# A helical minibinder against bacterial dihydrofolate reductase

This site asks a binder to handle greasy and charged surfaces side by side. Methionines, leucines and prolines lie among an aspartate and several basic residues, and much of the surface is loop, where backbone groups are available for hydrogen bonding. The target is a bacterial dihydrofolate reductase, the enzyme that reduces dihydrofolate to tetrahydrofolate. No binding has been measured; every structure and outcome here comes from computational prediction.

Target sequence: MKIKAIAAMDEGRVIGIKNSLPWDIPEDMRYFMRLTKGHSVLMGRKTFESTPLNSKPLPKRLNIVVTRSPEKYQERESLHFISDPIEFLEKCKSGEISLPSDELWVIGGSHLYEQTMPLWDEAHITLIKGRHEGDAYFPPFEDTFELVSKEEIEPCIFRHFKKK

Starting binder, 70 residues: MIEEKEKKADEFVKKGFTEEEEILMTAIIRKLIHGDISLDDEEEELESLDDKDLKQKLRFSILAFMDLIQ

Folding the sequences together gives this model.
């Protein structure tokens, strides 16, 4: 079982503004879809409800949404709501919770990244060239994760990190 | 089967989009299903839109649908 994070941030660590992305970059969106397909995805409620997801679960993935009030939401086979992401992740690592694959992807937002980072095994952090206005930022991670590969496809540098 | 994929596309686009958005998404998805364009070419189909958030929403939904049918 591997816990992986995926995000795109600009040179100023911006990941969002007003519940949306500050950019529209097809290559990064395709990268996200390709890496997460067939696996579980974990996200905060604000991320689930924001653009571009717009409260729609991703097909071919187990969708897990963190909310303080999971009982308010109607669950489906591929869409579940939880209140404690740390407890959930620890149960996945121990085998108490069985997932459809051996990968779980943390896909945002800022608070969930910061809260769950001690449990990540790997991180895929795309660097978007430029600086954008934002109100949400990616937490510092470079002290605990090391770059193992990168691929530059303008305007992105796709970067893969593993826990040191 | 193309016909089955087109039926699924029609059902998919009715969820949470305006009529104009449904028409545009359906046109793009059908071109993708028939192989008339690639996913890289999809960028040009949405390029005329000025609304960044709308472009993101539509692109994400098209990609999600293509994942569903593969």

The binder lays its helix 4 across the site. At one end, its K52, D53 and Q56 meet the target loop from S20 to D24. In the middle, its F60 and L63 rest on the target helix bearing M29 and M33, and at the other end its D67 faces the target's K37 and R61. Each step makes one substitution in the template, the best design so far, and is judged against it.

## The target loops around P52 and D24

Owing to S61N, the complex is predicted to strengthen. The binder's S61, on helix 4, has no steady contact with the target, whereas asparagine hydrogen-bonds to the backbone of target P52. The longer side chain probably spans a gap that serine cannot. Binder F12 also gains packing and a backbone hydrogen bond with target K56, although binder K15 comes near the like charge of target R76. N61 enters the template.

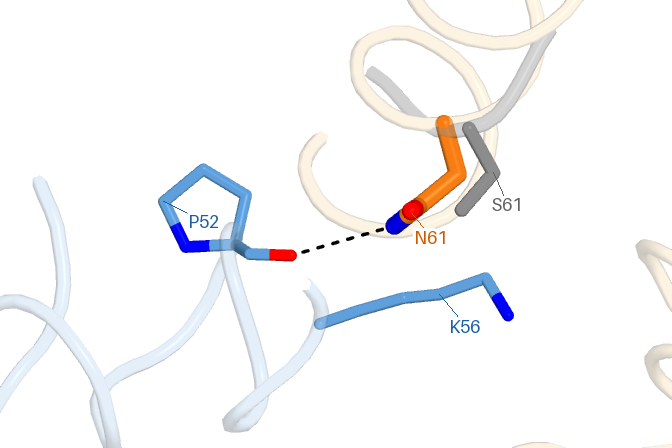
S61N beside target P52 and K56, with the old side chain in gray, the new one in orange and target residues in blue. Here and below, any dashes link polar atoms that lie close in one sampled model; only those that persist from model to model count as bonds in the text.

When K55R is applied, contact with the target is expected to strengthen. Lysine at this helix 4 position only grazes target D24. Arginine packs against it and forms a salt bridge, and binder K52 now touches D24 too. Since the charge is unchanged, the gain plausibly comes from the reach and shape of the guanidinium group, which pairs well with a carboxylate. R55 is carried forward.

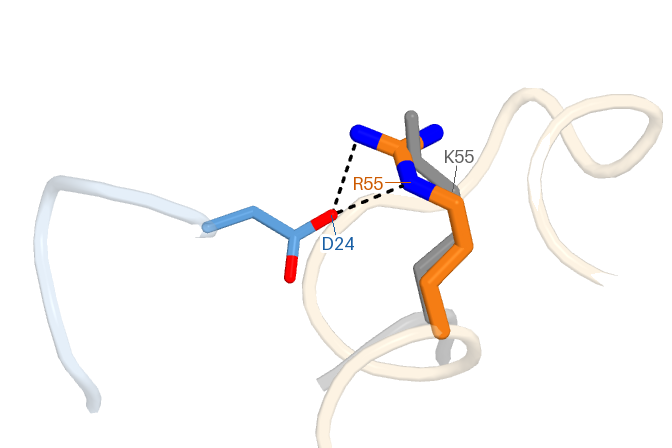
K55R and target D24.

If R55L is introduced, predicted binding becomes much weaker. Leucine still packs against target D24 but cannot form the salt bridge. Nearby, binder K52 loses D24 and shifts its hydrogen bond from the backbone of target L21 to that of P22, while binder Q56 gains contact with target M29. Touching the aspartate without complementing its charge appears insufficient, and R55 stays.

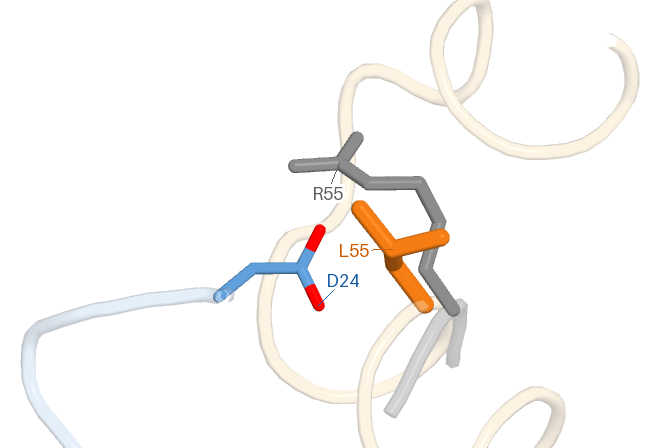
R55L and target D24.

With R55E, the modelled complex weakens sharply. The variant has no reliable placement on the target, so its contacts cannot be read. Glutamate would put a negative charge where arginine pairs with target D24, making repulsion a reasonable inference. The template keeps arginine.

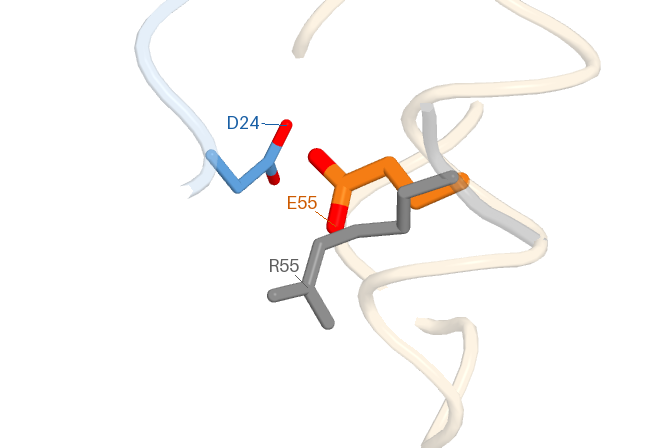
R55E near target D24, with the variant laid onto the template's pose.

When D53Q is applied, the predicted interaction falls off steeply. The binder's D53, on helix 4, hydrogen-bonds to target S20, and the glutamine variant yields no trustworthy binding arrangement. Glutamine is both longer and uncharged, so this step cannot separate the importance of geometry from that of charge. D53 is retained.

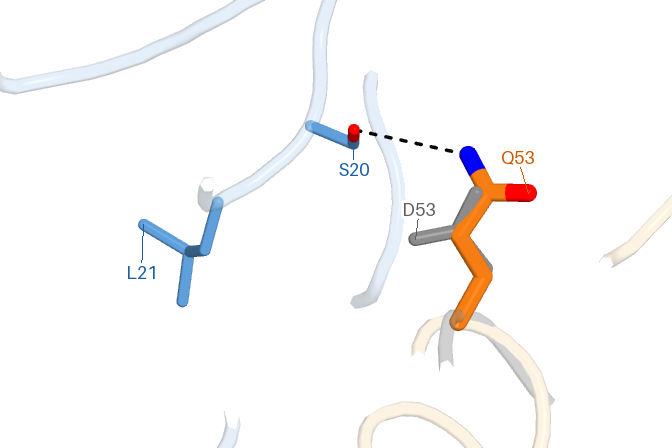
D53Q with target S20 and L21.

## The target's methionine patch and its borders

If L63F is introduced, binding is predicted to weaken. Leucine in helix 4 packs against target M29, R30 and M33, and phenylalanine meets the same residues, while binder K52 loses its contact with target D24. The contacts do little to explain the decline, though a rigid ring may fit this surface less comfortably. L63 stays.

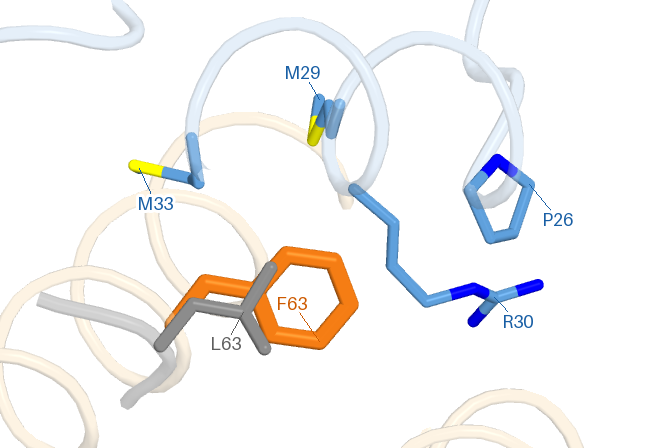
L63F with target P26, M29, R30 and M33.

After R59I, the modelled complex holds about as well as before. The binder's R59, also on helix 4, forms a salt bridge with target D24 and packs on P26 and M29. Isoleucine keeps the packing and gives up the bridge. Elsewhere, binder K52 loses target D24 and binder K15 gains a backbone hydrogen bond with target K56. The nonpolar stem of this arginine may matter more than its charge, perhaps because binder R55 already pairs with D24. The template is unchanged.

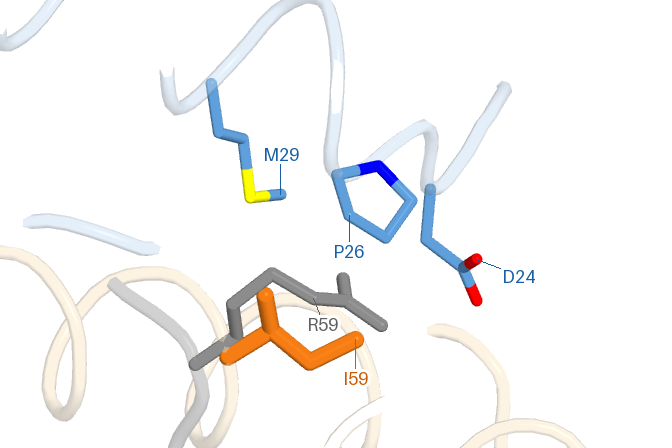
R59I with target D24, P26 and M29.

When N61Y is applied, contact with the target is expected to weaken greatly. Tyrosine trades the hydrogen bond to the backbone of target P52 for one to the backbone of L53, and packs on target L53 and K56. However, binder F12 loses its hold on target K56 and binder F60 loses target F32, although binder K15 gains a backbone hydrogen bond with that same K56. The ring seems to make its contacts at its neighbors' expense. N61 remains.

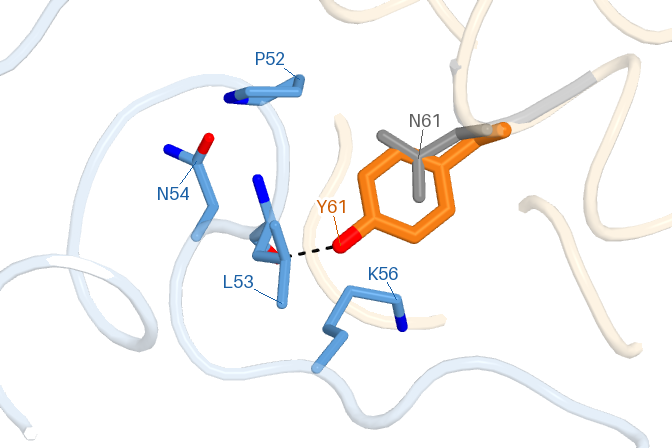
N61Y with target P52, L53, N54 and K56.

If R59F is introduced, predicted binding weakens. Phenylalanine keeps the packing on target P26 and M29, adds R30 and drops the salt bridge to D24, while binder Q56 gains target M29. Isoleucine loses the same bridge without penalty, so the ring's bulk or shape is the likelier cause. R59 is kept.

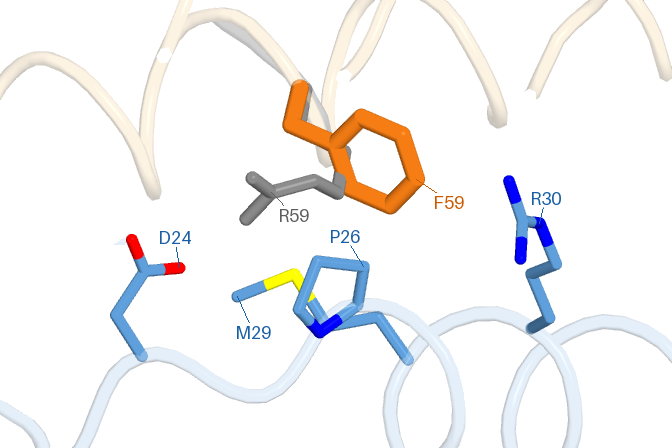
R59F with target D24, P26, M29 and R30.

Owing to D67A, the complex is predicted to weaken severely. Near the end of helix 4, the binder's D67 packs against target K37 and forms salt bridges with both K37 and R61. Alanine offers no charge and little surface, and the variant cannot be placed with confidence. The aspartate probably anchors this end of the helix, and it stays.

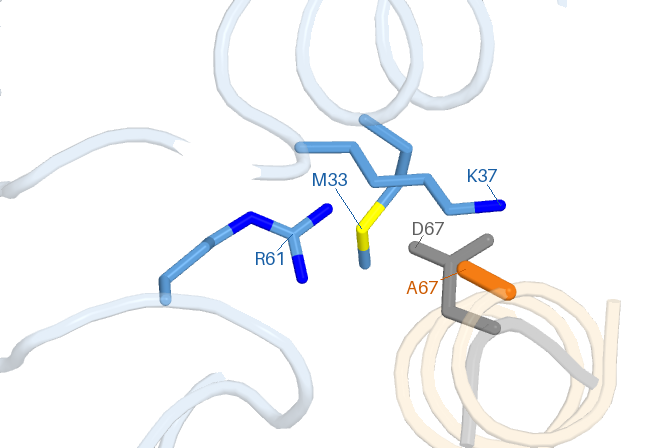
D67A with target M33, K37 and R61.

When F60I is applied, the predicted interaction remains about the same. The binder's F60 sits in a hydrophobic patch of target M29, F32, M33, P52, L53 and L58. Isoleucine loses F32 and L53 but holds the rest, and binder D53 gains contact with target T51. A smaller hydrophobic group apparently covers enough of the patch. With no gain, F60 remains in the template.

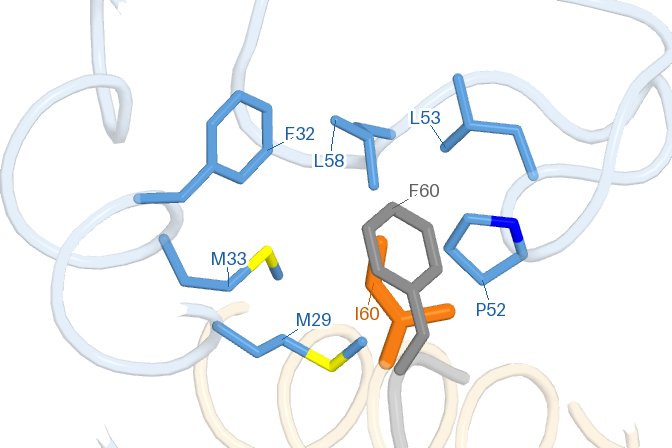
F60I with target M29, F32, M33, P52, L53 and L58.

If Q56I is introduced, binding is predicted to improve. In the template, this helix 4 glutamine hydrogen-bonds to the backbone of target W23 and packs on D24. Isoleucine gives up the hydrogen bond and nestles among target L21, W23, D24, M29, T51 and P52. Binder K15 gains a backbone hydrogen bond with target K56, while binder K52 loses target D24. These surroundings are largely nonpolar, and filling them probably repays the lost bond. I56 joins the template.

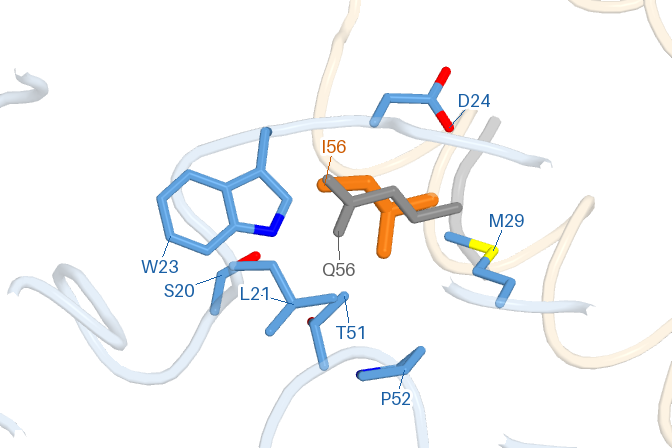
Q56I with target S20, L21, W23, D24, M29, T51 and P52.

## Binder helices 3 and 4 along the target's basic edge

With L39I, the modelled complex is about as strong as before. The binder's L39, in helix 3, makes no steady contact with the target. The variant shows a backbone hydrogen bond with target R30, but this does not use the new side chain and brings no evident benefit. L39 stays.

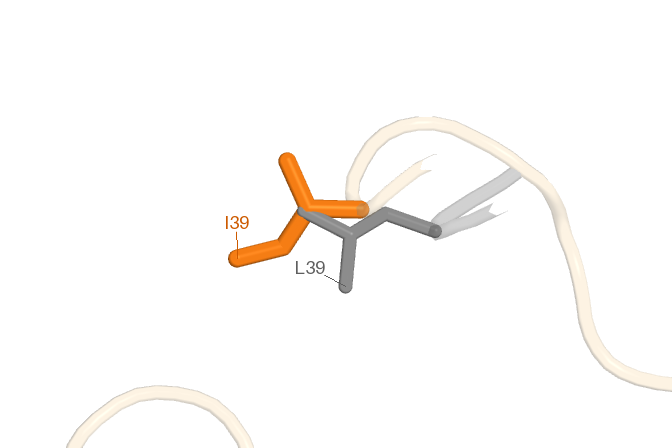
L39I, with no target residue close enough to be drawn.

When A64L is applied, predicted binding is essentially unchanged. Alanine on helix 4 packs against target P59, and leucine reaches M33 as well. Small shifts follow on both sides of the ledger: binder L63 gains target P26, for example, while binder F12 loses its packing on target K56. There appears to be room for a larger nonpolar group but no net reward, so A64 is retained.

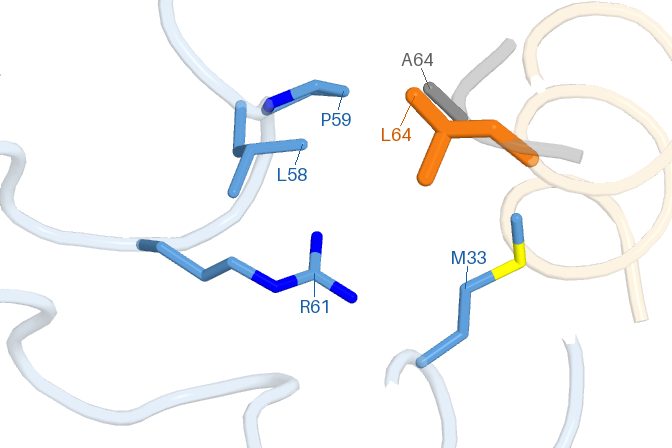
A64L with target M33, L58, P59 and R61.

If E43K is introduced, binding is expected to weaken. In the template, this helix 3 glutamate packs on target P26 and forms a salt bridge with R30. Lysine keeps the packing but replaces the bridge with a like charge. Binder I56 and L63 lose target M29 and M33 respectively, while binder A64, D67 and L68 gain contacts. The charge reversal may nudge the binder out of its preferred seat. E43 stays.

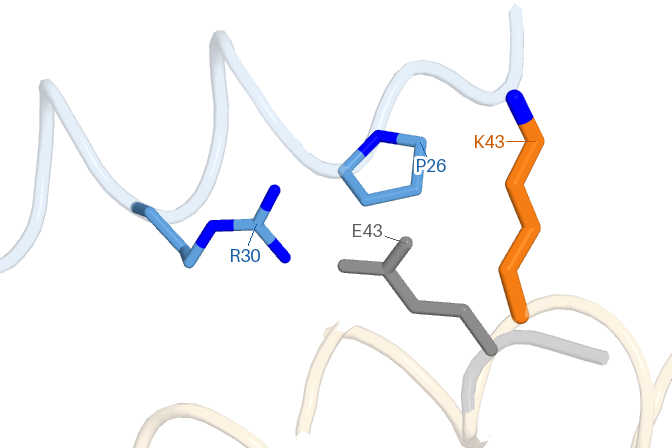
E43K with target P26 and R30.

## The nonpolar face of binder helix 4 and its charged flanks

After I56V, the complex is predicted to hold roughly as before. Valine, one carbon shorter, loses target W23 and T51 but still packs on L21, D24, M29 and P52. A branched nonpolar side chain seems to matter more here than its exact length. The template keeps I56.

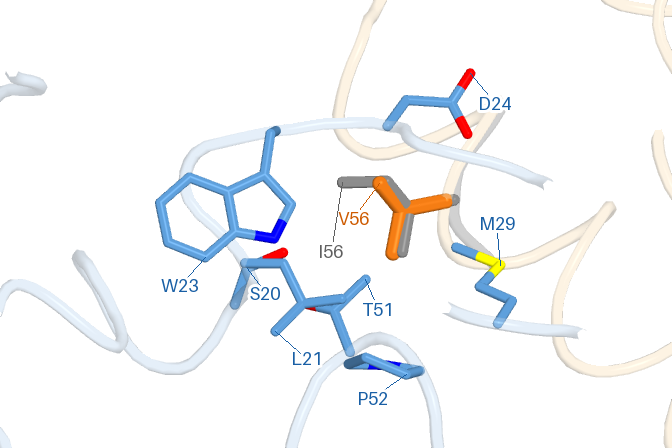
I56V with target S20, L21, W23, D24, M29, T51 and P52.

When A64D is applied, contact with the target is expected to weaken markedly. Aspartate keeps target P59, adds M33 and even forms a salt bridge with target R61. Yet binder F12 and K15 lose their backbone hydrogen bonds with target K56, and binder K52 loses target P22. Since leucine is tolerated, size is an unlikely cause. Pressing a carboxylate against nonpolar residues, close to the binder's own D67, may cost more than the bridge returns. A64 remains.

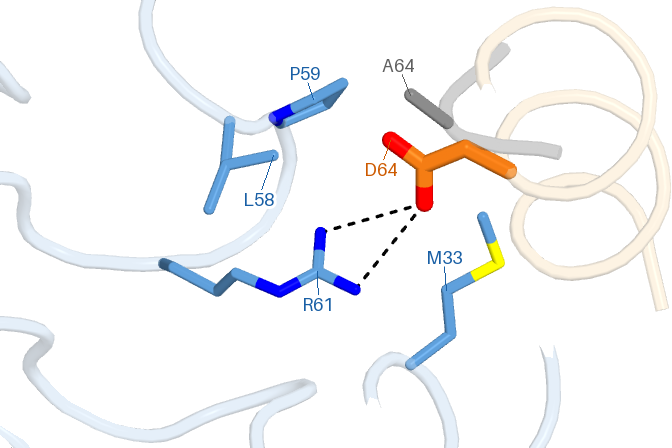
A64D with target M33, L58, P59 and R61.

If D67V is introduced, predicted binding weakens. Valine packs on target K37 and the position gains a backbone hydrogen bond with it, but the salt bridges to target K37 and R61 disappear. Together with the alanine result on an earlier template, this suggests that nonpolar contact cannot replace the negative charge. D67 is kept.

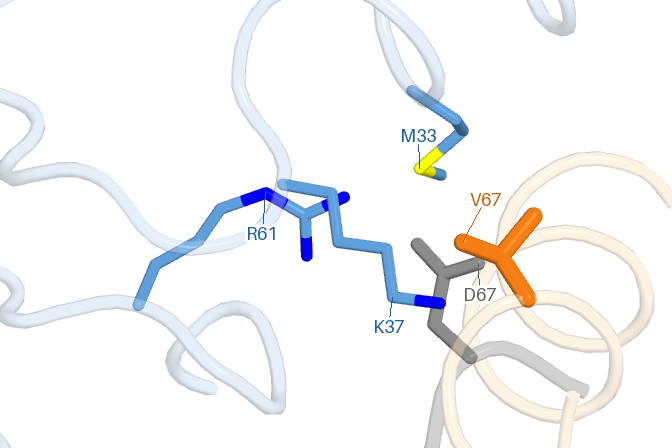
D67V with target M33, K37 and R61.

With R59M, the modelled complex stays about as strong. Methionine preserves the packing on target P26 and M29 without the salt bridge to D24, and binder E47 no longer sits close to that like-charged aspartate. As with isoleucine, a nonaromatic chain appears sufficient here. R59 stays in the template.

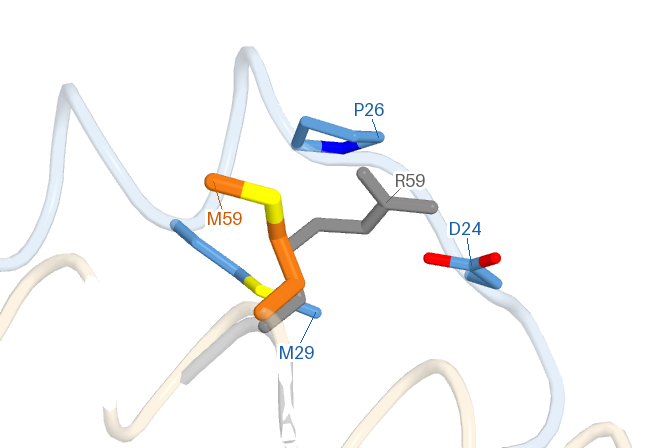
R59M with target D24, P26 and M29.

## What the site asks of a binder

The best design is the one reached with Q56I, and it carries S61N, K55R and Q56I. It is predicted to bind far better than the starting binder, with a confidently modelled interface.

Final binder: MIEEKEKKADEFVKKGFTEEEEILMTAIIRKLIHGDISLDDEEEELESLDDKDLRIKLRFNILAFMDLIQ

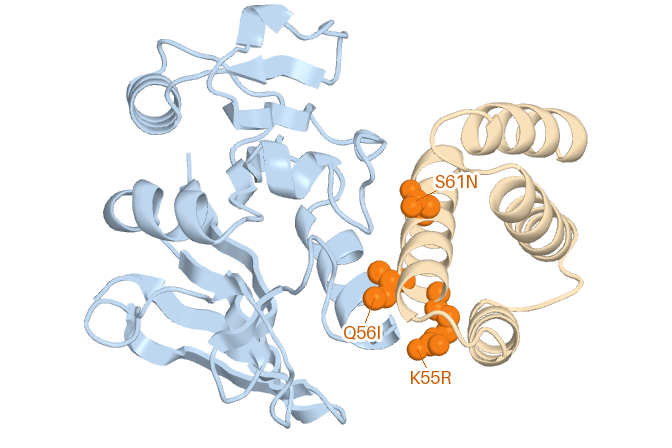
The whole final complex, with the target in pale blue, the binder in pale orange and the side chains that differ from the start as orange spheres.

The predictions favor a helix with a nonpolar center and well-placed polar groups around it. In that center, binder position 56 does best with isoleucine or valine between the target's L21, M29 and P52. Position 60 accepts phenylalanine or isoleucine on the methionine patch, and position 63 prefers leucine to phenylalanine. Position 59 needs to cover target P26 and M29, which arginine, isoleucine and methionine do about equally well. Position 64 takes alanine or leucine against target P59.

Around the center, the predictions favor arginine at binder position 55 for target D24, aspartate at 67 for target K37 and R61, and glutamate at 43 for target R30. They also favor short hydrogen-bonding side chains: aspartate at binder position 53 for target S20, and asparagine at 61 for the backbone of target P52.

The changes to avoid are removing or reversing the charges at binder positions 55 and 67, reversing the charge at 43, putting glutamine at 53, placing an acid at 64, and introducing aromatic rings at 59, 61 or 63. In these models, a new contact is worth having only when its chemistry suits the spot and the rest of the interface can stay seated.